Designing an antibody against an anti-sigma factor antagonist

An arginine stands in a loop amid a largely helical site on our target, an anti-sigma factor antagonist from Planctomycetota. Around it, the site offers hydrophobic side chains, including a tryptophan and a phenylalanine, and several charged ones. The binder is an antibody Fv with two chains, VH and VL.

Target sequence: MPYSLSKHGAAVVAHLTGTVSGSDWVKLIDDLDELIGRGPSRVVLDLTDLESIDSSGLGSIVQLVSRCRMRGSAVGIANPNAFVTGVLEVTRLDQWIGVSKTVDQAIADVGMTS

Starting design: VH: QVQLQESGPGLVKPSETLSLTCTVSGGSISETGYAWGWIRQPPGKGLEWIGSIYDPRLLLYNPSLKSRVTISVDTSKNQFSLKMNSMTAADTAVYYCARFRARRIYINGRPVLYYRSYWGQGTLVTVSS VL: QSALTQPPSVSGAPGQRVAISCTGSSAFEDSGLLAHWYQQLPRTAPKLLIYGNTNRASGVPDRFSGSQSGTSASLVITGLQPEDEADYFCQSVDIFQLAYVFGTGTKVTVL

This is the structural model for those sequences.
């Protein structure tokens, strides 16, 4: 899965592209765990270039958010396309995970929950 | 106004496969932003969600039924369908098709929930020798 | 078993108030319960009454109301009328299973 991790102050932004499977998410989660280390942090999933998501990818997002919250980390989603937005809405995930129109807003939103 | 109508056999033999079709009228199965689902209700009992298809790219199934359920869409006939393998007497139920839409709409910067569901009339399927 | 539990039946005389609880399993502790409520008259499909815990669907009288606290939701009918005799179901989404779930159902009897 093509992704990149970057730091923006106290937040880590994961920029995702294309269509991803459940196994690709495992690699991303491991990389985030290593980069964040111990203690609470702020994570933003930048979905600007994510084209699609399937049920295994949704399950992986749920797993990621659960793991982050167990560590006291805040997690947000930025800029999903119309299809991914609709998927998050029909599964109610949009209410469980904060969804923002821009990466900057998502960074601000996860900062307010810490 | 959209209308949904279930069709298929009313009687299925044990171990056989159920095949039901939901015909959509007054709207299009190809419209984006909708989930198209199957729900069943055993006589005198509660409702059980079987599965849904959202924008053909996403299929979600009830985990307890997932191994024997397939939901599909036929856009040329404006229909979506349910196949359920290995039917038993416990699968005797009224089967409904339904359309769902959930949206988070922002009005003056505040999120407002928009939710709608629309159901077919249901069709009884009996599993019996 | 169902992740959403309701009392099997409630009853009231015309004009009275009845309340129906919908209690979610531990699956709803983190997110809270977001419940929709359906009325099902005999031999008919369910009809949406309340969505998102508190919002009345179009055409639903204001004697129907909903509320939520934590993992529980409630449907209240005030000014009970004979036509309110029906089955009532809550419904939500288990986000961990990615599954729509229905409550066990409540029969409302008007005495």
């Amino acid at each position: 899965m093509p992704y990149s991790l970057s730091k923006h102050g106290a937040a880590v932004v994961a920029h995702l592209t294309g269509t991803v499977s459940g196994s690709d998410w495992v690699k991303l989660i491991d990389d985030l765990d290593e980069l964040i280390g111990r203690g609470p942090s702020r994570v933003v999933l930048d979905l600007t270039d994510l084209e699609s998501i399937d049920s295994s990818g949704l399950g992986s997002i749920v797993q990621l958010v659960s793991r982050c919250r167990m560590r006291g980390s805040a997690v947000g989603i930025a800029n999903p396309n119309a299809f991914v937005t609709g998927v998050l809405e029909v599964t109610r995930l949009d209410q469980w995970i904060g969804v923002s129109k821009t990466v900057d807003q998502a960074i601000a939103d996860v900062g307010m929950t810490s | 106004q959209v209308q949904l109508q279930e069709s298929g056999p009313g009687l299925v033999k044990p171990s056989e496969t159920l095949s039901l079709t939901c015909t959509v009228s007054g709207g299009s199965i190809s419209e984006t932003g909708y989930a198209w689902g199957w729900i069943r209700q055993p006589p005198g009992k509660g409702l059980e969600w079987i599965g849904s298809i959202y924008d053909p790219r996403l299929l979600l199934y009830n985990p307890s039924l997932k191994s024997r359920v397939t939901i599909s869409v036929d856009t040329s006939k404006n229909q979506f369908s349910l196949k359920m393998n290995s039917m038993t007497a416990a699968d005797t139920a009224v089967y409904y098709c339904a359309r769902f839409r959930a949206r988070r709409i922002y009005i003056n910067g505040r999120p407002v929930l928009y939710y709608r569901s629309y159901w077919g009339q249901g069709t009884l399927v009996t599993v019996s020798s | 078993q169902s992740a959403l539990t309701q009392p099997p039946s409630v009853s009231g005389a015309p004009g009275q108030r009845v309340a129906i609880s919908c209690t979610g399993s531990s699956a709803f502790e983190d997110s809270g319960l977001l419940a929709h409520w359906y009325q099902q008259l005999p031999r008919t499909a369910p009809k949406l009454l309340i969505y998102g815990n508190t919002n009345r669907a179009s055409g639903v009288p204001d004697r129907f109301s909903g509320s939520q606290s934590g993992t529980s939701a409630s449907l209240v009918i005030t000014g009970l009328q004979p036509e309110d005799e029906a089955d009532y179901f809550c419904q939500s989404v288990d986000i961990f299973q990615l599954a729509y779930v229905f409550g066990t159902g409540t029969k409302v009897t008007v005495l």

All structures and binding effects here are computed, not measured. Numbering runs sequentially along each chain, with no antibody scheme. Binder residues are marked VH or VL, and unmarked residues are the target's.

Initially, CDR-H2 covers a hydrophobic patch around Phe83 and Val87, CDR-H3 reaches Glu89 and Asp94, and the VL loops meet Arg92 and Trp96. Each variant is compared with the parent, meaning the best design so far.

We begin with VL L34V and VL V93A, which come out equivalent to the parent in predicted binding. VL Val34 leaves Arg92 and only grazes Gln95, while VL Ala93 trades Thr91 for Arg92. The backbones of VL Ser31 and VL Gly32 lose their hydrogen bonds to Arg92, apparently at little net cost. The parent stays.

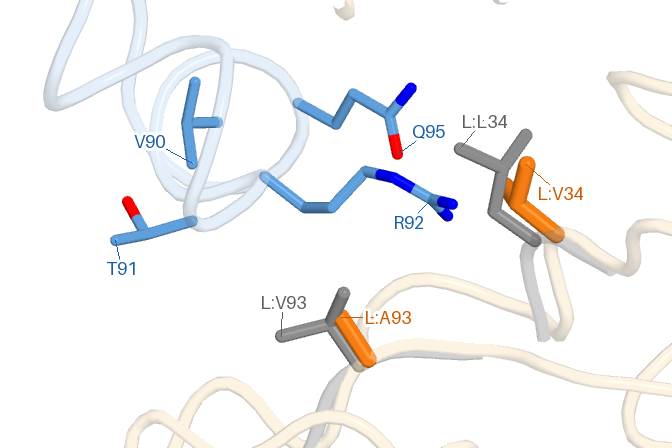
VL V93A and VL L34V near the target's Thr91, Arg92 and Gln95, with old side chains gray, new ones orange and target residues blue. The close-ups each come from a single predicted structure, whose polar contacts are dashed; the text follows the consensus of the predictions, so the two can differ.

Predicted binding after VH L58W and VL G32D is worse than the parent's. The tryptophan adds contacts with Phe83 and Thr91 and a hydrogen bond to the Ile53 backbone. However, VL Asp32 has no steady partner, and VL positions 31 and 32 both release Arg92. Glycine may permit a loop shape that aspartate disfavors.

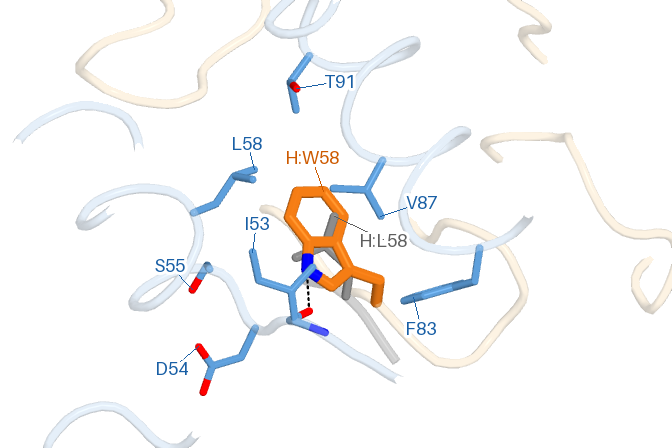
VH L58W among the target's Ile53, Phe83, Val87 and Thr91.

In silico, the affinity of the variant with VH R104S and VL Y100L falls far below the parent's. No reliable complex emerges, so we know only the old contacts. VH Arg104 forms a salt bridge with Asp94, and VL Tyr100 hydrogen-bonds to the Val90 backbone. Serine lacks the charge for the first job, and leucine the hydroxyl for the second.

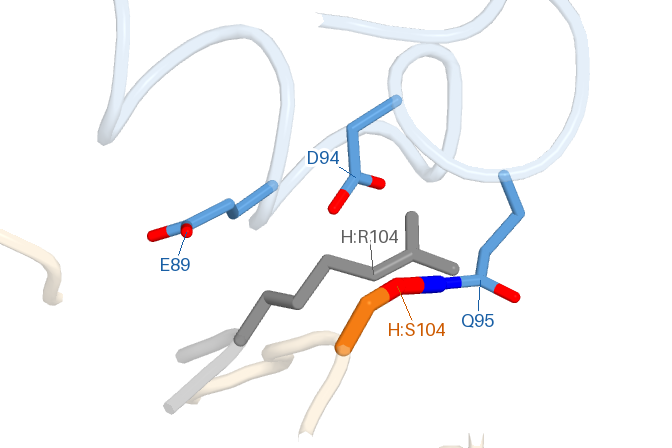
VH R104S beside the target's Glu89, Asp94 and Gln95.

Set VH Y54F with VL L34Y against the parent, and predicted binding is far weaker. VH Phe54 keeps the tyrosine's contacts with Phe83, Gly86, Val87 and Val90. VL Tyr34 touches Arg92 and Gln95, but CDR-L1 loses its backbone bonds to Arg92 and the salt bridge from VL Asp30 to Arg69. The bulky ring may displace that loop.

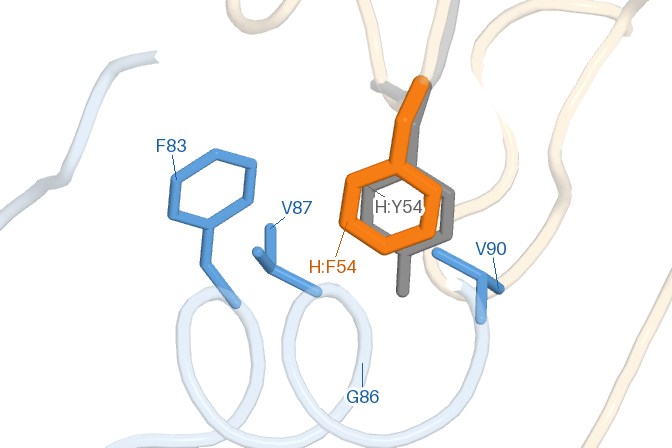
VH Y54F against the target's Phe83, Gly86, Val87 and Val90.

The thing to know about VH L60S with VL L98G is that the pair greatly weakens the predicted interaction. In the parent, VH Leu60 rests on Ser55, and VL Leu98 on the target's Leu58 and Thr91. Shrinking both plausibly removes too much nonpolar surface, though the variant's placement is too uncertain to tell.

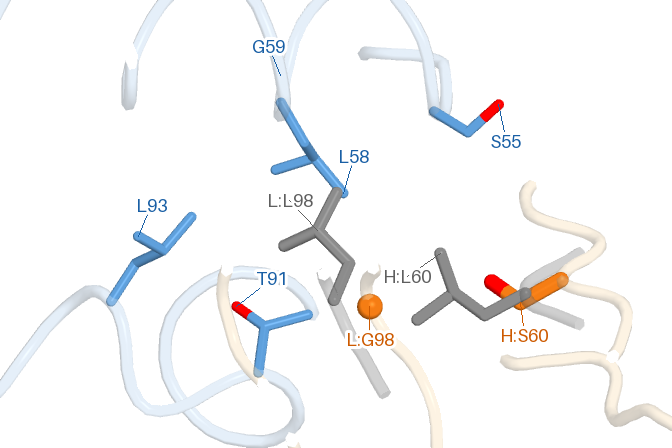
VL L98G and VH L60S near the target's Ser55, Leu58 and Thr91.

For VH Y54R with VL L98Y, the prediction reads far worse than the parent. Again there is no trustworthy structure. Arginine would bring a charge to the hydrophobic patch that VH Tyr54 covers, and tyrosine needs more room than VL Leu98. Either could be costly.

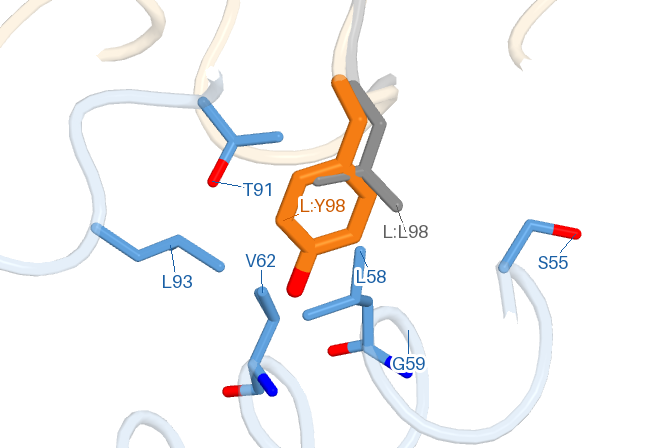
VL L98Y, laid onto the parent's pose, near the target's Leu58, Gly59 and Thr91.

Binding after VH Y54F and VH A102L is expected to be far worse than the parent's. This time VH Phe54 retains only Val90, while VH Leu102, like the alanine, merely brushes Glu89 and Val90. Both variants carrying VH Y54F fare badly, which suggests the hydroxyl matters, although no hydrogen bond to the target explains why.

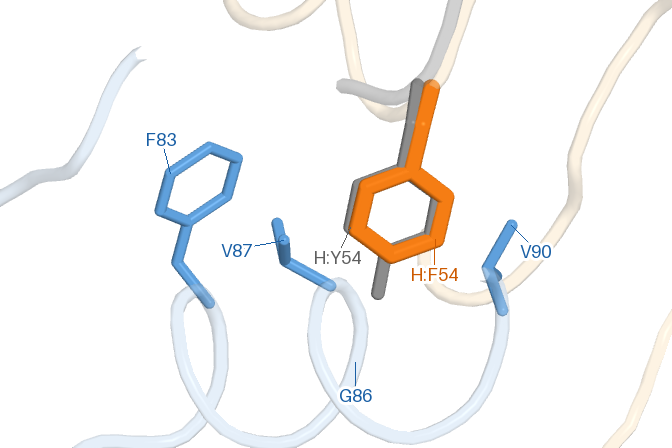
VH Y54F beside the target's Phe83, Val87 and Val90.

With VH L58I and VH R103F, computed affinity declines from the parent's. The isoleucine gains Ile53 but leaves Ser55 and the target's Leu58, and neighboring CDR-H2 residues form new hydrogen bonds to Ser52 and Ser55. VH Phe103 touches Glu89 but cannot replace the arginine's salt bridge. Across the interface, VL Phe96 loses Val62 and VL Leu98 loses Thr91.

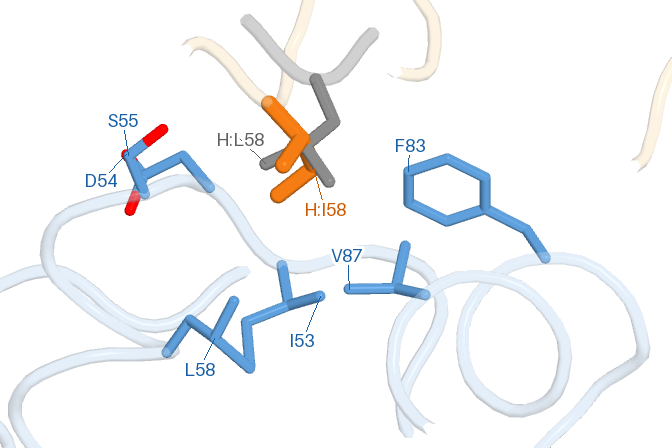
VH L58I near the target's Ile53, Asp54 and Val87.

Compared with the parent, VH L58I plus VH R104N is weaker by prediction. The isoleucine shifts as before, and CDR-L3 again loses contacts with Val62 and Thr91, hinting that its branched shape reseats the binder. VH Asn104 still hydrogen-bonds to Glu89 and Asp94 but, being neutral, makes no salt bridge.

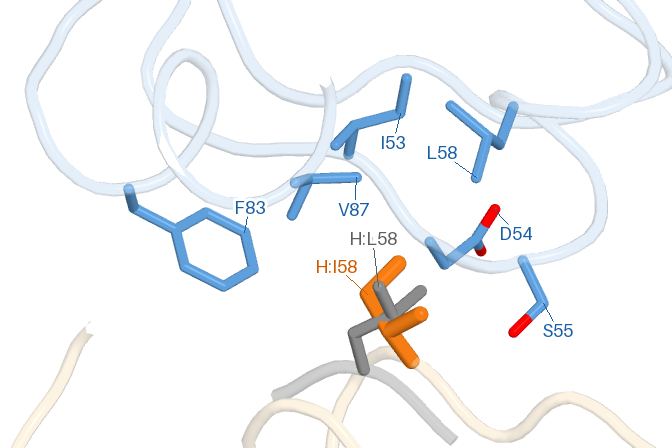
VH L58I with the target's Ile53, Ser55 and Leu58.

Note that VL L33G with VL V93T weakens the modelled interaction. VL Leu33 only skims Arg92, the glycine makes no lasting contact, and VL Thr93 moves from Thr91 to Arg92. The larger losses are nearby: VL Asp30 releases Arg69 and Trp96, and VL Ser31 releases Arg92. The extra glycine may loosen CDR-L1. The starting design is still the parent.

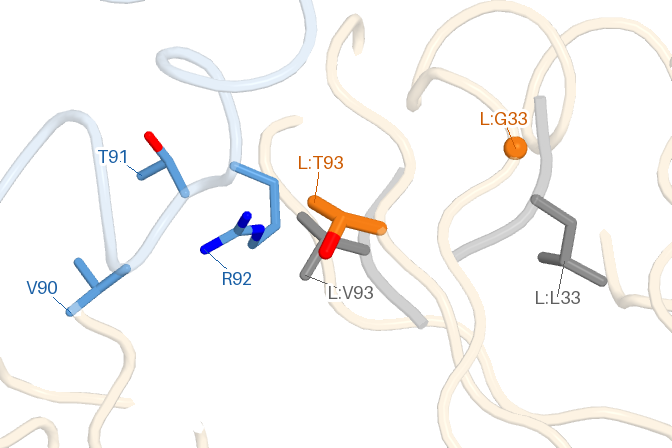
VL V93T and VL L33G near the target's Thr91 and Arg92.

For VH A102L with VL L34E, the prediction reads better than the parent. VL Glu34 keeps the leucine's contact with Arg92 and adds a salt bridge, while VH Leu102 settles against Glu89. There are costs: VL Asp30 loses its bonds to Arg69 and Trp96, VL Tyr100 loses its bond to Val90, and VH Arg104 nears the like charge of Arg92. The new charge pair probably outweighs these, though neither swap is tested alone. Both carry forward into the new parent.

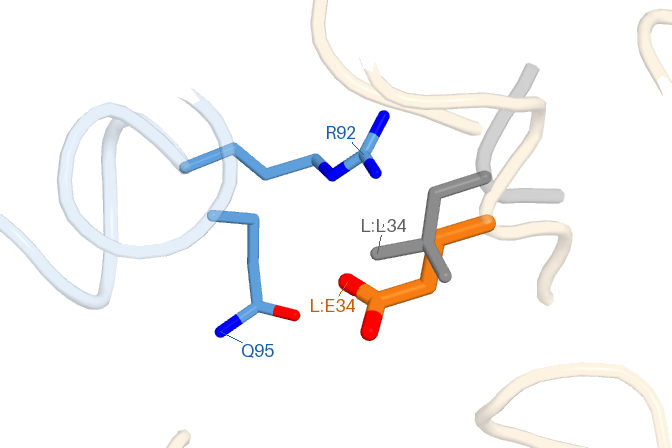
VL L34E beside the target's Arg92 and Gln95.

Predicted binding after VH R104K and VL E34A is far worse than this parent's. Lysine keeps the salt bridge to Asp94 but gives up the arginine's contacts with Glu89 and Gln95, and VH Leu102 also leaves Glu89. VL Ala34 touches Arg92 without balancing its charge. VL Tyr100 regains its hydrogen bond, which is evidently not enough.

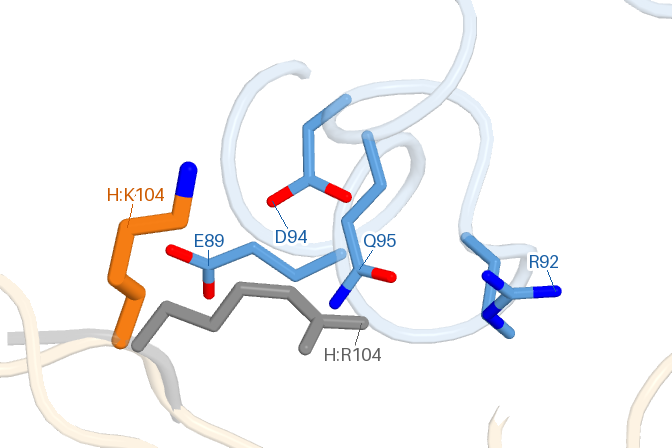
VH R104K near the target's Glu89, Asp94 and Gln95.

In silico, affinity with VH I105E and VL D30E improves over the parent's. Where VL Asp30 hardly reaches Trp96, glutamate, one methylene longer, lies against the ring and restores the salt bridge to Arg69. VL Ser31 loses its bond to Arg92. VH position 105 has no steady target contact either way, so the extra reach is the likelier explanation, though unproven. This variant becomes the parent, with both swaps kept.

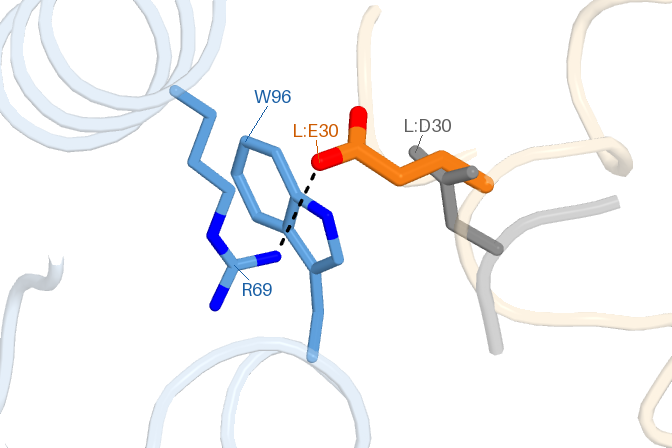
VL D30E with the target's Arg69 and Trp96.

Set VL F96Y with VL L98Y against the parent, and predicted binding is weaker. VL Tyr96 still meets Trp96, and VL Tyr98 adds a hydrogen bond to the Gly59 backbone. Yet VH Leu58 loses Ser55 and VL Ile95 loses Leu93, so the larger side chains may be crowding their neighbors off the target.

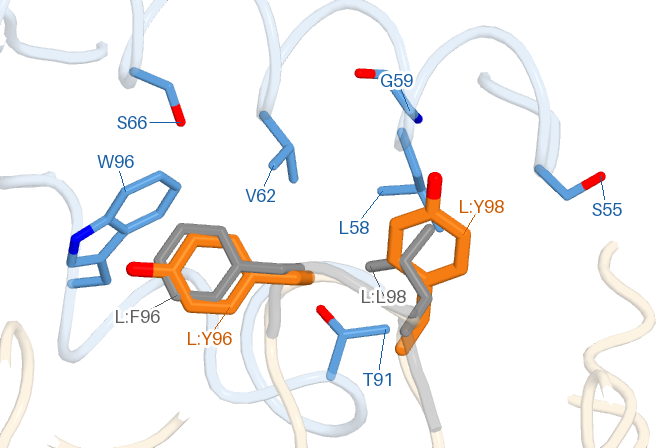
VL L98Y and VL F96Y near the target's Leu58, Gly59 and Trp96.

What to know about VH R110I with VL V93A is that predicted binding stays about level with the parent's. Neither residue at VH position 110 holds a target contact, and VL Ala93 drops Thr91 but keeps Arg92. As in the first variant, alanine seems tolerated here. The parent is retained.

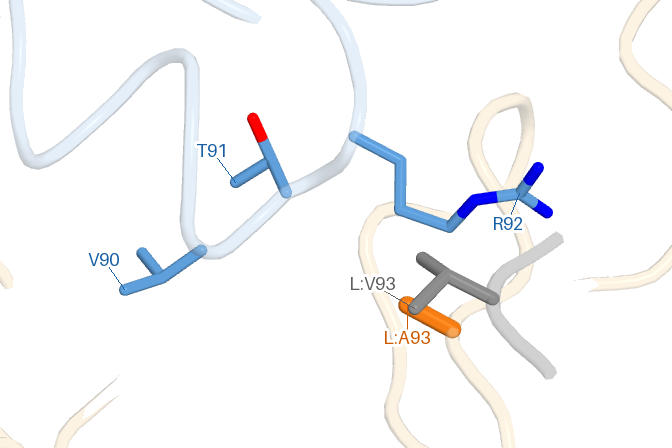
VL V93A near the target's Thr91 and Arg92.

For VH Y54G with VL F96L, the prediction reads far worse than the parent. VL Leu96 still touches Trp96, but glycine abandons the whole patch covered by VH Tyr54, and VH Asp55 and VH Arg57 lose Phe83 too. The ring probably helps seat all of CDR-H2.

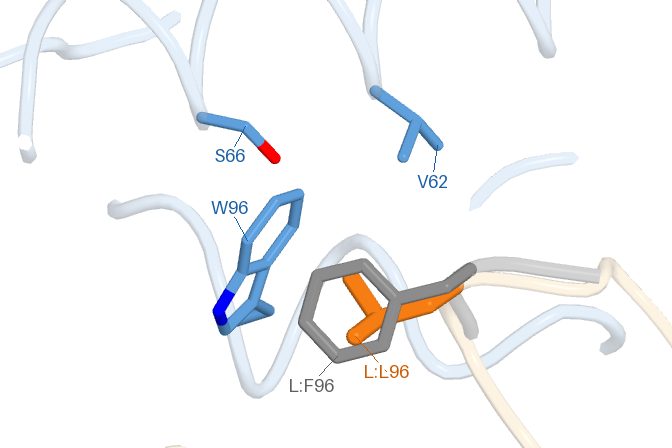
VL F96L near the target's Val62, Ser66 and Trp96.

Binding after VH Y54V and VL E34I is computed to be far worse than the parent's. Valine reaches Val87 and Val90 but misses Phe83 and Gly86, and VH Arg104 lets go of Glu89. Arg92 loses its salt bridge and instead hydrogen-bonds to the VL Ile34 backbone, VL His36 and VL Gln91. These neutral partners apparently cannot offset the combined losses.

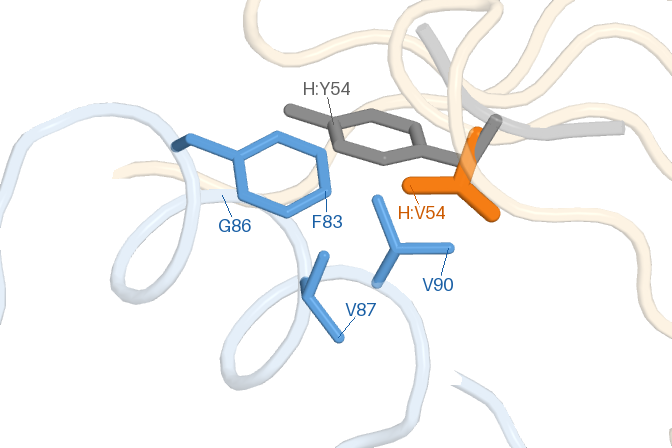
VH Y54V beside the target's Phe83, Val87 and Val90.

The best design overall therefore carries VH A102L, VH I105E, VL D30E and VL L34E. Its modelled interface is confident, and its predicted binding is far better than the starting design's.

Final design: VH: QVQLQESGPGLVKPSETLSLTCTVSGGSISETGYAWGWIRQPPGKGLEWIGSIYDPRLLLYNPSLKSRVTISVDTSKNQFSLKMNSMTAADTAVYYCARFRLRREYINGRPVLYYRSYWGQGTLVTVSS VL: QSALTQPPSVSGAPGQRVAISCTGSSAFEESGLEAHWYQQLPRTAPKLLIYGNTNRASGVPDRFSGSQSGTSASLVITGLQPEDEADYFCQSVDIFQLAYVFGTGTKVTVL

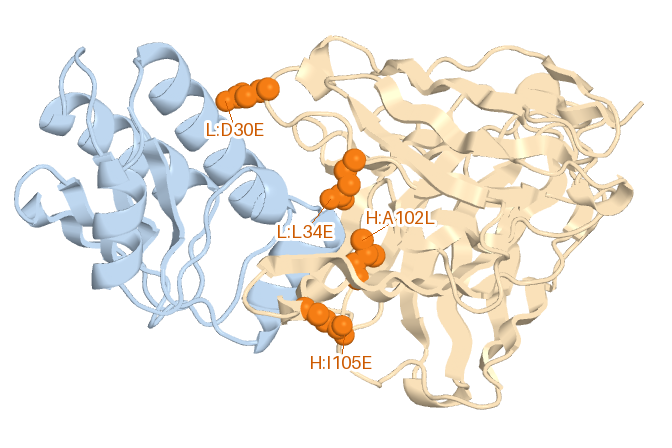
The final complex, with the target pale blue, the binder pale orange and changed side chains as orange spheres.

What does this target want? Since the swaps come in pairs, each single-position lesson is an inference. The predictions favor matching its charges: glutamate at VL 34 for Arg92, glutamate at VL 30 to reach Arg69 alongside Trp96, and arginine at VH 104 for Asp94 and Glu89.

They also favor a close nonpolar fit: tyrosine at VH 54 over Phe83 to Val90, leucines at VH 58 and VL 98 around the target's Leu58, and phenylalanine at VL 96 against Trp96. VH Leu102 finishes against Val90 and Arg92, and VL Tyr100 bonds to the Val90 backbone, while VL 93 appears to accept valine or alanine.

The predictions argue against replacing VH Tyr54 or VH Arg104, even conservatively, against removing the charge from VL Glu34, and against shrinking or enlarging VL Leu98. Nor do they reward new hydrogen bonds that come at the expense of existing salt bridges and packing.